# Side-chain replacements in a nanobody directed at a SarA/SarZ/Rot-like domain

The site on this target combined acidic side chains, exposed backbone groups and a strip of nonpolar helical surface. A binder had to provide partners for the polar groups, which are costly to remove from water, while fitting closely against the nonpolar ones. The target was a SarA/SarZ/Rot-like helix-turn-helix domain-containing transcriptional regulator from Mammaliicoccus sciuri, and the binder was a nanobody (VHH).

Target sequence: MNIEEVLRQNNLLYQIEKELISELEIDLEDLNIIKQVHGAESKVIELKDVFTKLKDKKGRLNIKTKTLYKRGLITKKRDIDDERKVILTIEDNQLEDVEILINYAEDIIKRYEQ

Starting nanobody: QVQLQESGGGLVQAGGSLRLSCAASGRTLSVLGMGWFRQAPGTEREFVAAIKVASGTTYYADSVKGRFTISIDKAKNTVYLQMNSLKPEDTAVYYCAAALGDPTSNNYGYWGQGTQVTVSS

Here is the predicted structure of the unmutated complex.
Amino acid sequence: MNIEEVLRQNNLLYQIEKELISELEIDLEDLNIIKQVHGAESKVIELKDVFTKLKDKKGRLNIKTKTLYKRGLITKKRDIDDERKVILTIEDNQLEDVEILINYAEDIIKRYEQ
Amino acid sequence: QVQLQESGGGLVQAGGSLRLSCAASGRTLSVLGMGWFRQAPGTEREFVAAIKVASGTTYYADSVKGRFTISIDKAKNTVYLQMNSLKPEDTAVYYCAAALGDPTSNNYGYWGQGTQVTVSS
Repeated sequence: MNIEEVLRQNNLLYQIEKELISELEIDLEDLNIIKQVHGAESKVIELKDVFTKLKDKKGRLNIKTKTLYKRGLITKKRDIDDERKVILTIEDNQLEDVEILINYAEDIIKRYEQ
Repeated sequence: QVQLQESGGGLVQAGGSLRLSCAASGRTLSVLGMGWFRQAPGTEREFVAAIKVASGTTYYADSVKGRFTISIDKAKNTVYLQMNSLKPEDTAVYYCAAALGDPTSNNYGYWGQGTQVTVSS
């Protein structure tokens, strides 16, 4: 991959993110959080594992997870067995909303397929 | 998930008025837009009006501009469609719909059961 291709792909991701924000009020980091929880076994993942995969150390993920749970797209709670662990989950009553949102996001991304 | 229940449909003479209501319940905090659609027998469902929940910005199909008004009561999670100067062409089943995104897009994820509006000449 060369410099021109990197710049082209970066511009493509910028355009996709602009539409995700405009239509769904989520950016690519929000979508990544949602996909990680949705893809996890039993729809449960430890919050620190999400931070590790996103490589964001500035606390921005705390703001994004708060926004997502206020919209009812994820649930944030403490682990029953270890109260120091914070987990993210998609509860049964949230699953339909999340899958509709994911499908919507996929339709947006498909607009940019070559 | 979001449940939507329409009410207010019925039979009315041309030139008359009706007010449709749509009560939303369930996980309504995820809803960013609400809309009204209609479908007459043998036709495709068509857009009527939409509103952004937060800003109150409204959108209308050209065929209803100036005659129909969409509004929302956020405290009751209820959207309304005031239909004035009704014509026989407005006869259809009217559906309330909710979007997790921009209400001007085609991706409405939740739909009501519909309410019949019949405009006689």

All structures and binding outcomes were computed, and none was measured. Residues were numbered sequentially along each chain, not by an antibody scheme. Each step made one or two replacements in the running best, initially the starting nanobody, and was compared with it.

## Contacts of CDR1 and CDR3

Step 1 combined R27E and Y110P. In CDR1, Arg27 hydrogen-bonded to the backbone of target Gly72 and rested against that residue, Asn93 and Gln94. In CDR3, Tyr110 lay against target Glu96 and Ile100 and hydrogen-bonded to Asp97. The predicted association deteriorated, and no reliable complex emerged. Glutamate may have been repelled by the acidic site, and proline lacked the ring and hydroxyl of tyrosine, but the effects could not be separated.

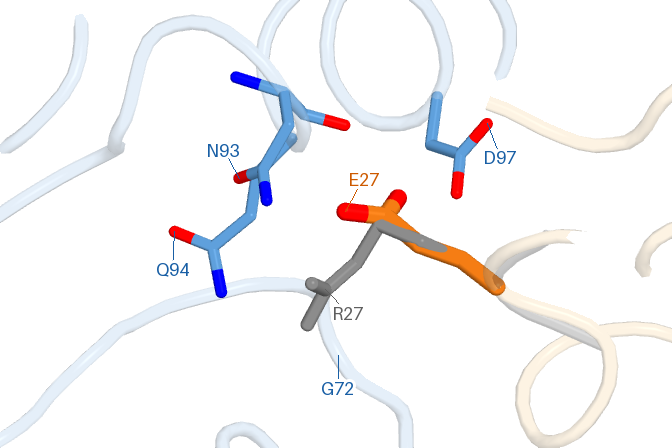
R27E near target Gly72, Asn93, Gln94 and Asp97, with the variant laid onto the earlier pose (old side chain gray, new one orange, target residues blue). In every panel, a dashed line is a polar contact in that particular model; some don't hold up in repeat predictions, and the text doesn't count them.

Step 2 paired D102Y with Y110N. Asp102 of CDR3 sat against target Glu23, the two joined by a backbone hydrogen bond, while Tyr110 covered target Glu96, Asp97 and Ile100. The pair was predicted to be unfavorable. The variant's placement was uncertain, possibly because tyrosine was too bulky at 102 or asparagine too small at 110.

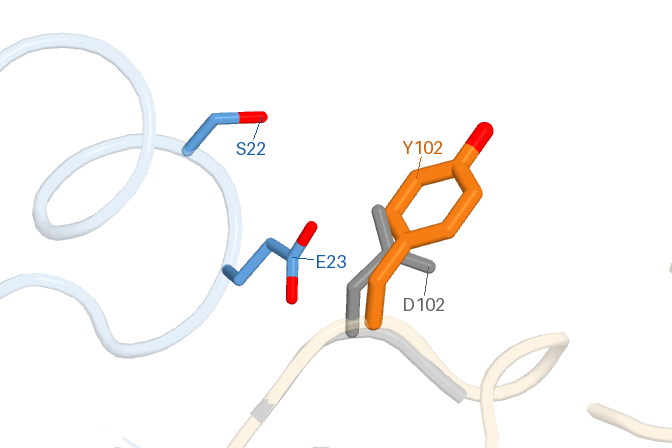
D102Y beside target Ser22 and Glu23, superimposed on the earlier pose.

Step 3 introduced S105D and Y110D. Ser105 of CDR3 had hydrogen-bonded to target Tyr104, and Tyr110 to target Asp97. The computed result was a setback, with no dependable binding geometry. A carboxylate at 110 would have faced target Glu96 and Asp97. Every replacement tried there also removed the aromatic ring, although none was tested alone.

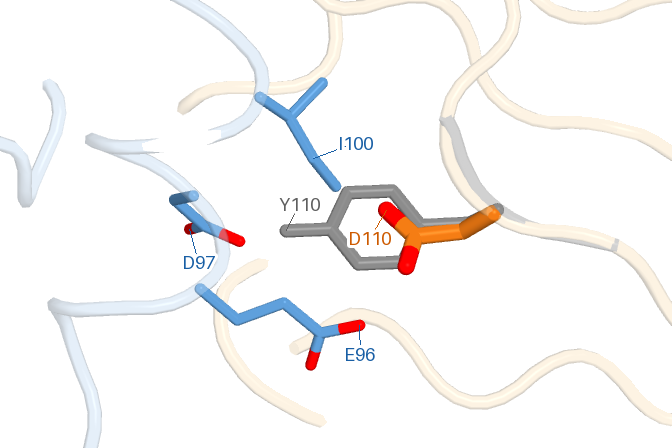
Y110D with target Glu96, Asp97 and Ile100, overlaid on the earlier pose.

Step 4 made L32V and N107K. Leu32 of CDR1 touched target Glu25, and Asn107 of CDR3 touched target Tyr104. Modelled recognition was poorer than in the running best, and the new contacts could not be established. Valine may have fallen short of the surface, or the long, charged lysine may have fitted poorly.

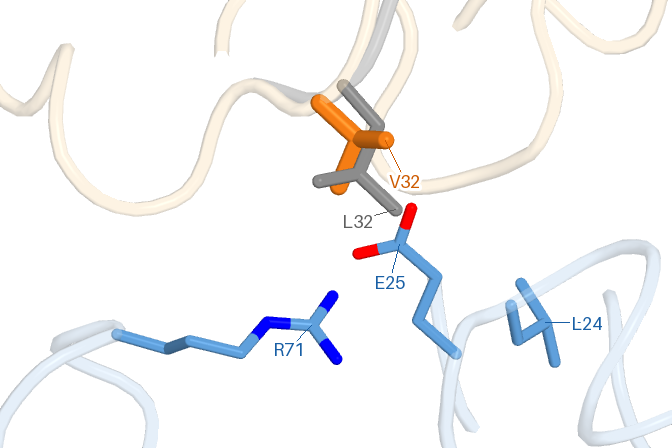
L32V with target Leu24, Glu25 and Arg71.

Step 5 combined S30Y and N107V. Ser30 of CDR1 hydrogen-bonded to target Asp97, and Asn107 leaned on target Tyr104. Predicted binding showed a loss relative to the running best. The complex was poorly defined, perhaps because a large ring could not fit where serine had been, though valine's contribution was unknown.

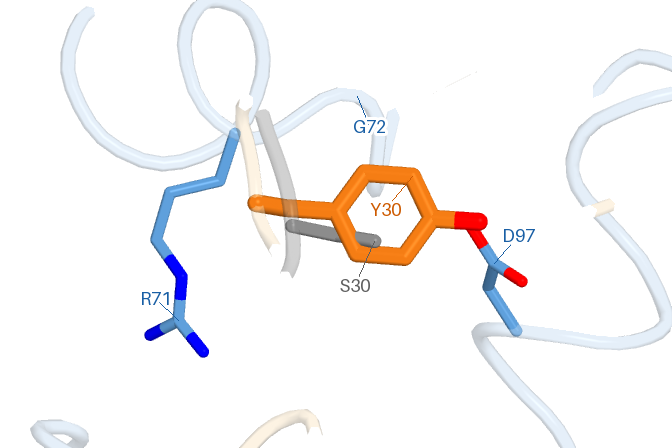
S30Y near target Arg71, Gly72 and Asp97, placed on the earlier pose.

Step 6 put two lysines into CDR1, R27K and L29K. Arg27 had reached target Gly72, Asn93 and Gln94, whereas Leu29 only grazed target Lys70 and Arg71. Binding was predicted to weaken, and no trustworthy arrangement was found. Lysine kept the charge at 27 but not arginine's flat, multi-donor end group. At 29 it brought positive charge near basic target residues, and either change may have mattered.

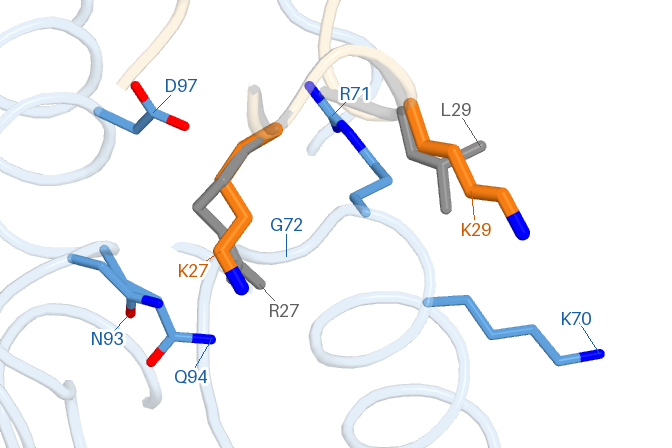
R27K and L29K near target Lys70, Arg71, Gly72, Asn93, Gln94 and Asp97, superimposed on the earlier pose.

## CDR2 and the edge at target Glu23

Step 7 tested V53W in CDR2, where Val53 had no consistent contact with the target. The modelled association deteriorated, and the variant could not be placed with confidence. The contacts did not explain this result.

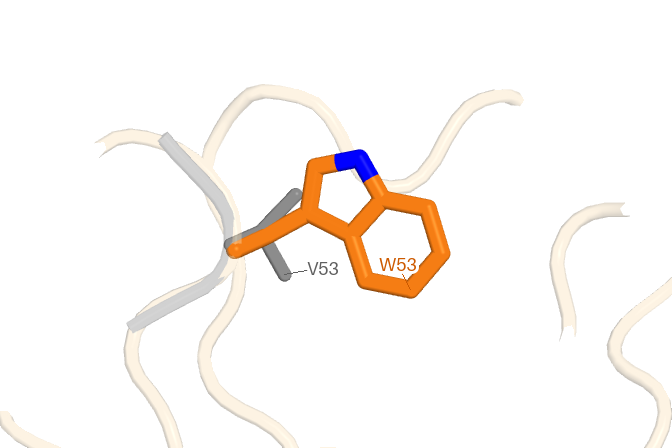
V53W laid onto the earlier pose, with no target residue close enough to be drawn.

Step 8 tested D102N alone. Asp102 lay against target Glu23 and shared a backbone hydrogen bond with it. The replacement was predicted to be favorable, and the variant became the running best. Asn102 kept those contacts and added a hydrogen bond to the backbone of target Ser22. Elsewhere, binder Leu29 settled against target Gly72, Ser105 met target Glu23, and Asn107 hydrogen-bonded to that glutamate's backbone.

The amide probably helped by removing a negative charge beside Glu23 and supplying a hydrogen-bond donor at almost unchanged size. Tyrosine had also removed the charge in step 2, but it was much larger and came with the loss of Tyr110.

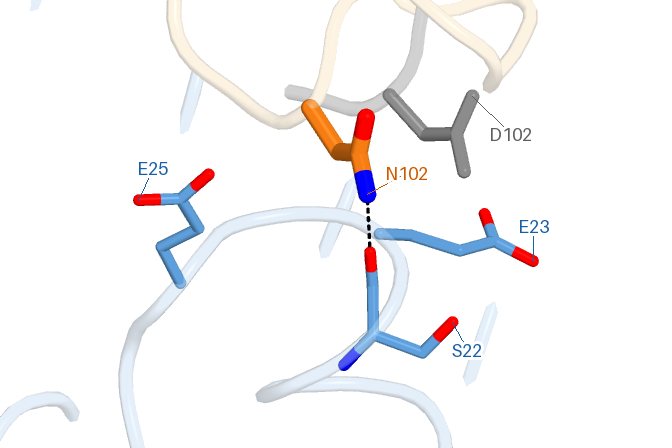
D102N with target Ser22, Glu23 and Glu25.

## The surface around target Arg71, Asp97 and Tyr104

Step 9 added R27N and S30E to the Asn102 design. Here Arg27 rested on target Asn93 and Gln94, while Ser30 hydrogen-bonded to target Asp97 and, backbone to backbone, to Arg71. The prediction was a large setback, without a credible complex. The pair removed a positive charge and placed a longer, negative side chain near Asp97, so both repulsion and crowding were plausible.

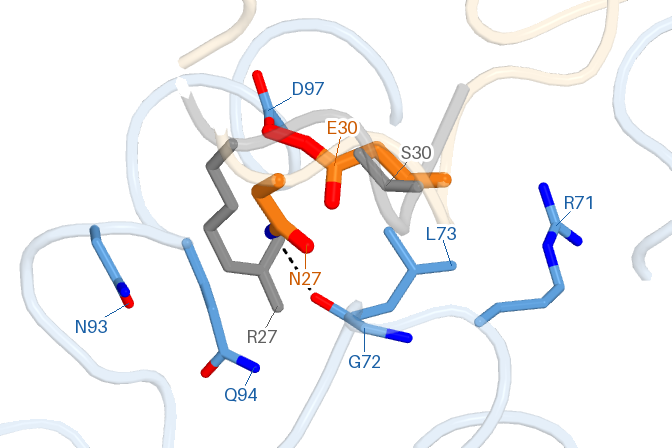
S30E and R27N with target Arg71, Gly72, Leu73, Asn93, Gln94 and Asp97.

Step 10 made L100K and Y108K in CDR3. Binder Leu100 lay against target Asp97 and Ile100, and its backbone hydrogen-bonded to target Arg71. The backbone of Tyr108 bonded to target Tyr104. Computed recognition was far poorer than in the running best, and the binding mode was unresolved. Burying a charge against the partly nonpolar helix may have been costly despite the nearby aspartate, but losing the ring at 108 could also have contributed.

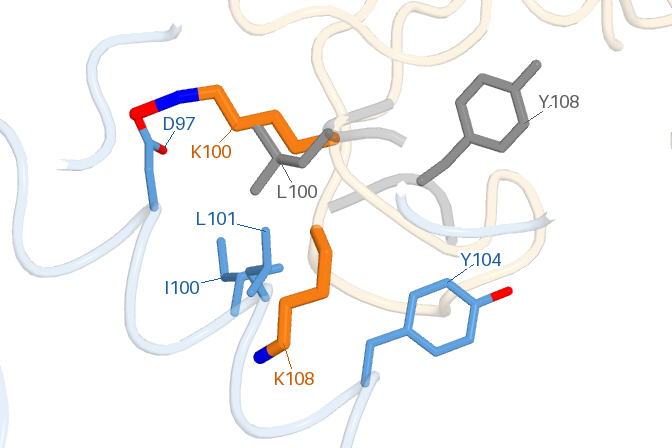
L100K and Y108K with target Asp97, Ile100, Leu101 and Tyr104.

Step 11 combined S30T and L32F. Ser30 bridged target Arg71 and Asp97, and Leu32 now touched both target Glu25 and Arg71. Predicted binding showed a large loss, leaving no reliable contacts to inspect. Threonine kept the hydroxyl and phenylalanine stayed nonpolar, but both added bulk, which suggested limited room at one or both positions.

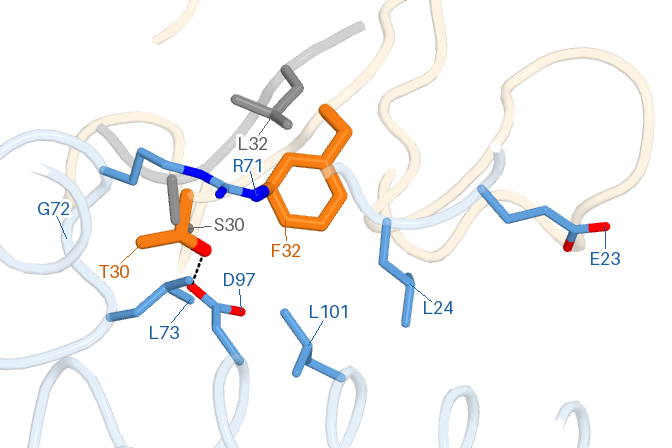
L32F and S30T with target Glu23, Leu24, Arg71, Gly72, Leu73, Asp97 and Leu101.

Step 12 introduced R27F and N106Y. Arg27 contacted target Asn93 and Gln94, and Asn106 of CDR3 only brushed target Tyr104. Binding was predicted to weaken, and the nanobody's position became uncertain. Phenylalanine offered these polar neighbors no side-chain hydrogen bonds, although the tyrosine at 106 could equally have been responsible.

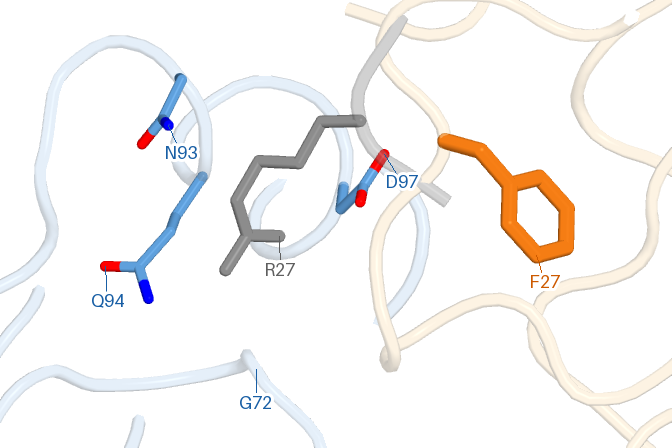
R27F with target Gly72, Asn93, Gln94 and Asp97.

Step 13 paired L29K with S105L. Leu29 rested on target Gly72, and Ser105 on target Glu23. The predicted association deteriorated, again without a well-defined complex. As in step 6, Lys29 may have been repelled by target Lys70 and Arg71. Alternatively, leucine may have been too large at 105.

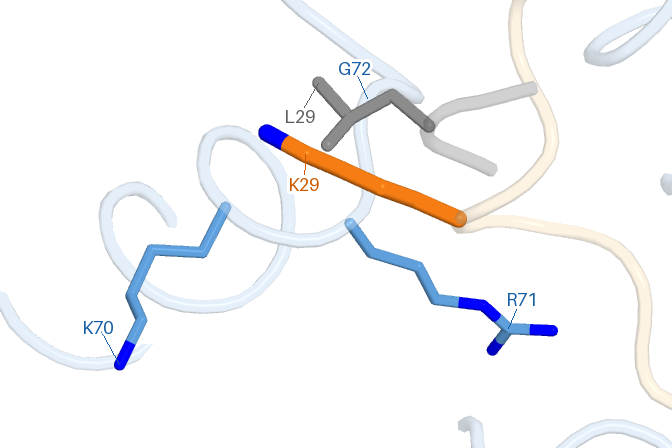
L29K near target Lys70, Arg71 and Gly72.

Step 14 tested S30N alone, at the serine that hydrogen-bonded to target Arg71 and Asp97. The replacement was predicted to be strongly unfavorable, and no dependable structure of the complex resulted. This isolated position 30 as sensitive. Tyrosine, glutamate, threonine and asparagine differed in chemistry but were all larger than serine, so a tight space was the simplest inference.

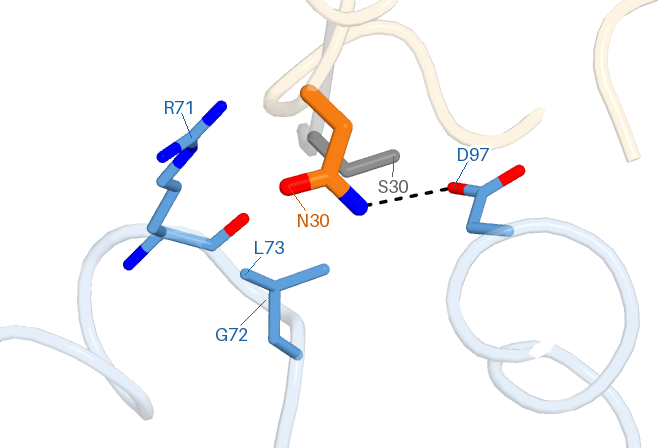
S30N with target Arg71, Gly72, Leu73 and Asp97.

## CDR3 along the helix carrying target Ile100

Step 15 tested L100I. Binder Leu100 touched target Asp97 and Ile100 and made a backbone hydrogen bond to target Arg71. The computed change was neutral and was not carried forward. Isoleucine kept the Arg71 bond and the Asp97 contact but met target Leu101 in place of target Ile100, apparently trading one nonpolar contact for a similar one.

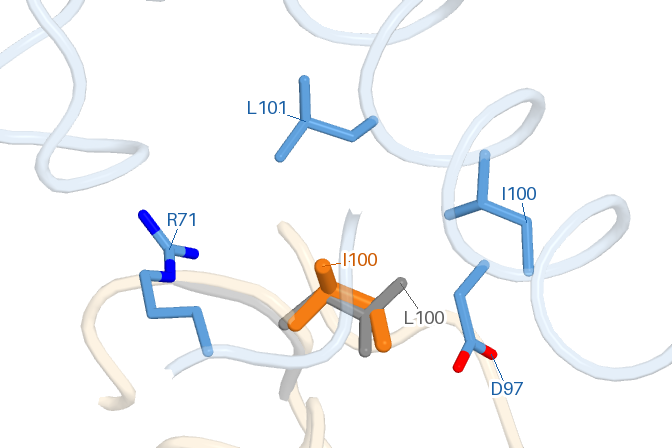
L100I with target Arg71, Asp97, Ile100 and Leu101.

Step 16 combined N107V and G109D. Asn107 hydrogen-bonded to the backbone of target Glu23 and lay against target Leu24 and Tyr104. Gly109 made only glancing contact with target Ile100 and Tyr104. Modelled recognition improved, and this variant became the running best.

Asp109 pressed against target Tyr104 and hydrogen-bonded to it, whereas Val107 retained only the Tyr104 contact, and binder Ser105 lost touch with target Glu23. A tyrosine hydroxyl is a good donor to a carboxylate, so Asp109 was the likelier source of the gain, but it was not tested alone.

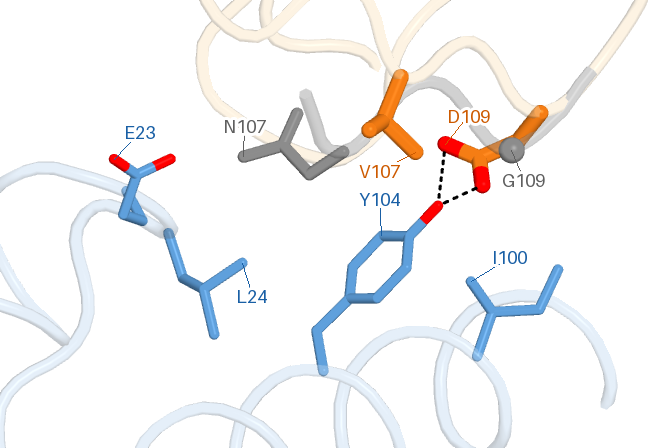
N107V and G109D with target Glu23, Leu24, Ile100 and Tyr104.

Step 17 applied L100I and V107N, the latter restoring the starting residue. Binder Leu100 contacted target Arg71, Asp97 and Ile100, and Val107 touched target Tyr104. Predicted binding showed a large gain, and both replacements were carried forward.

Binder Ile100 gave up the backbone bond to target Arg71 but spread across target Asp97, Ile100, Leu101 and Tyr104. Asn107, like valine, lay against Tyr104. Binder Asp109 gained contact with target Ile100, and Lys52 of CDR2 formed a salt bridge with target Glu25. Because L100I had been neutral in step 15, the gain may have reflected isoleucine and Asp109 seating the loop together, although the return of Asn107 could also have accounted for it.

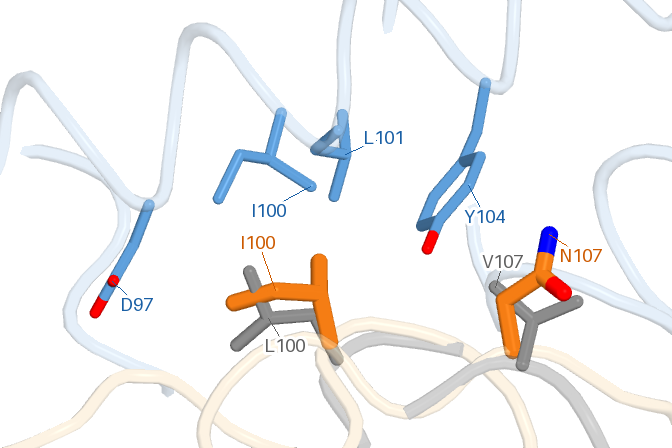
L100I and V107N with target Asp97, Ile100, Leu101 and Tyr104.

Step 18 tested I100V, shortening the binder side chain that spanned target Asp97, Ile100, Leu101 and Tyr104. Predicted binding was essentially unchanged, and the running best stayed in place. Valine lost the Tyr104 contact but kept the others, which suggested that this extra reach contributed little.

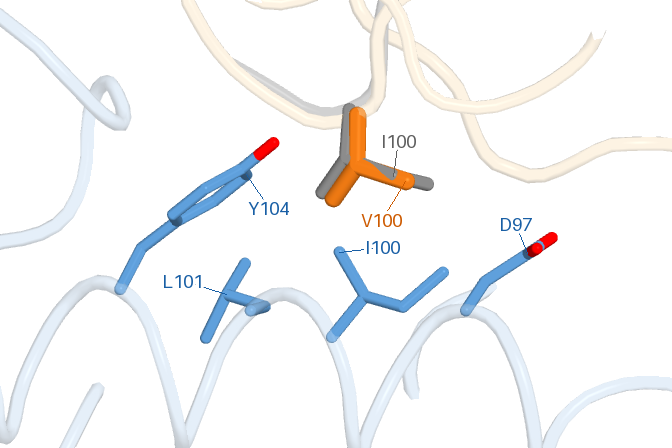
I100V with target Asp97, Ile100, Leu101 and Tyr104.

## The whole interface

The best design overall came from step 17 and differed from the start by L100I, D102N and G109D. Its interface was modelled with confidence, and its predicted binding was far better than that of the starting nanobody.

Final nanobody: QVQLQESGGGLVQAGGSLRLSCAASGRTLSVLGMGWFRQAPGTEREFVAAIKVASGTTYYADSVKGRFTISIDKAKNTVYLQMNSLKPEDTAVYYCAAAIGNPTSNNYDYWGQGTQVTVSS

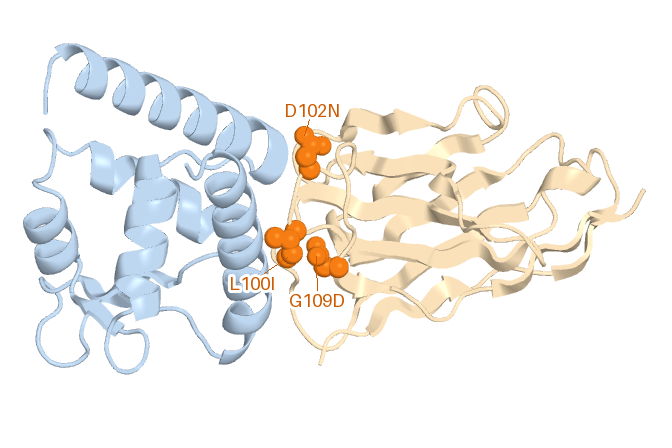
The final complex, with the target pale blue, the binder pale orange and side chains that differ from the start as orange spheres.

The predictions favored a CDR3 that covered the target helix from Glu96 to Tyr104. Binder position 100 suited a branched nonpolar side chain, either isoleucine or valine. Asp109 hydrogen-bonded to target Tyr104, with Asn107 alongside, and Tyr110 provided a ring against target Glu96 and Ile100 and a hydrogen bond to Asp97. Beside target Ser22 and Glu23, the neutral amide of binder Asn102 was preferred to an acid.

In CDR1, the predictions favored keeping a small serine at 30, next to target Gly72 and Asp97, and leucine at 32, against target Leu24, Glu25 and Arg71. Positive side chains suited places where they could reach an acid: in the final model, binder Arg27 formed salt bridges with target Glu96 and Asp97, and Lys52 with target Glu25.

Single replacements argued against asparagine at binder position 30 and tryptophan at 53. Paired replacements, which gave less certain evidence, argued against other enlargements of Ser30, lysine at 29, 100 or 107, and any exchange of Arg27, Leu32 or Tyr110.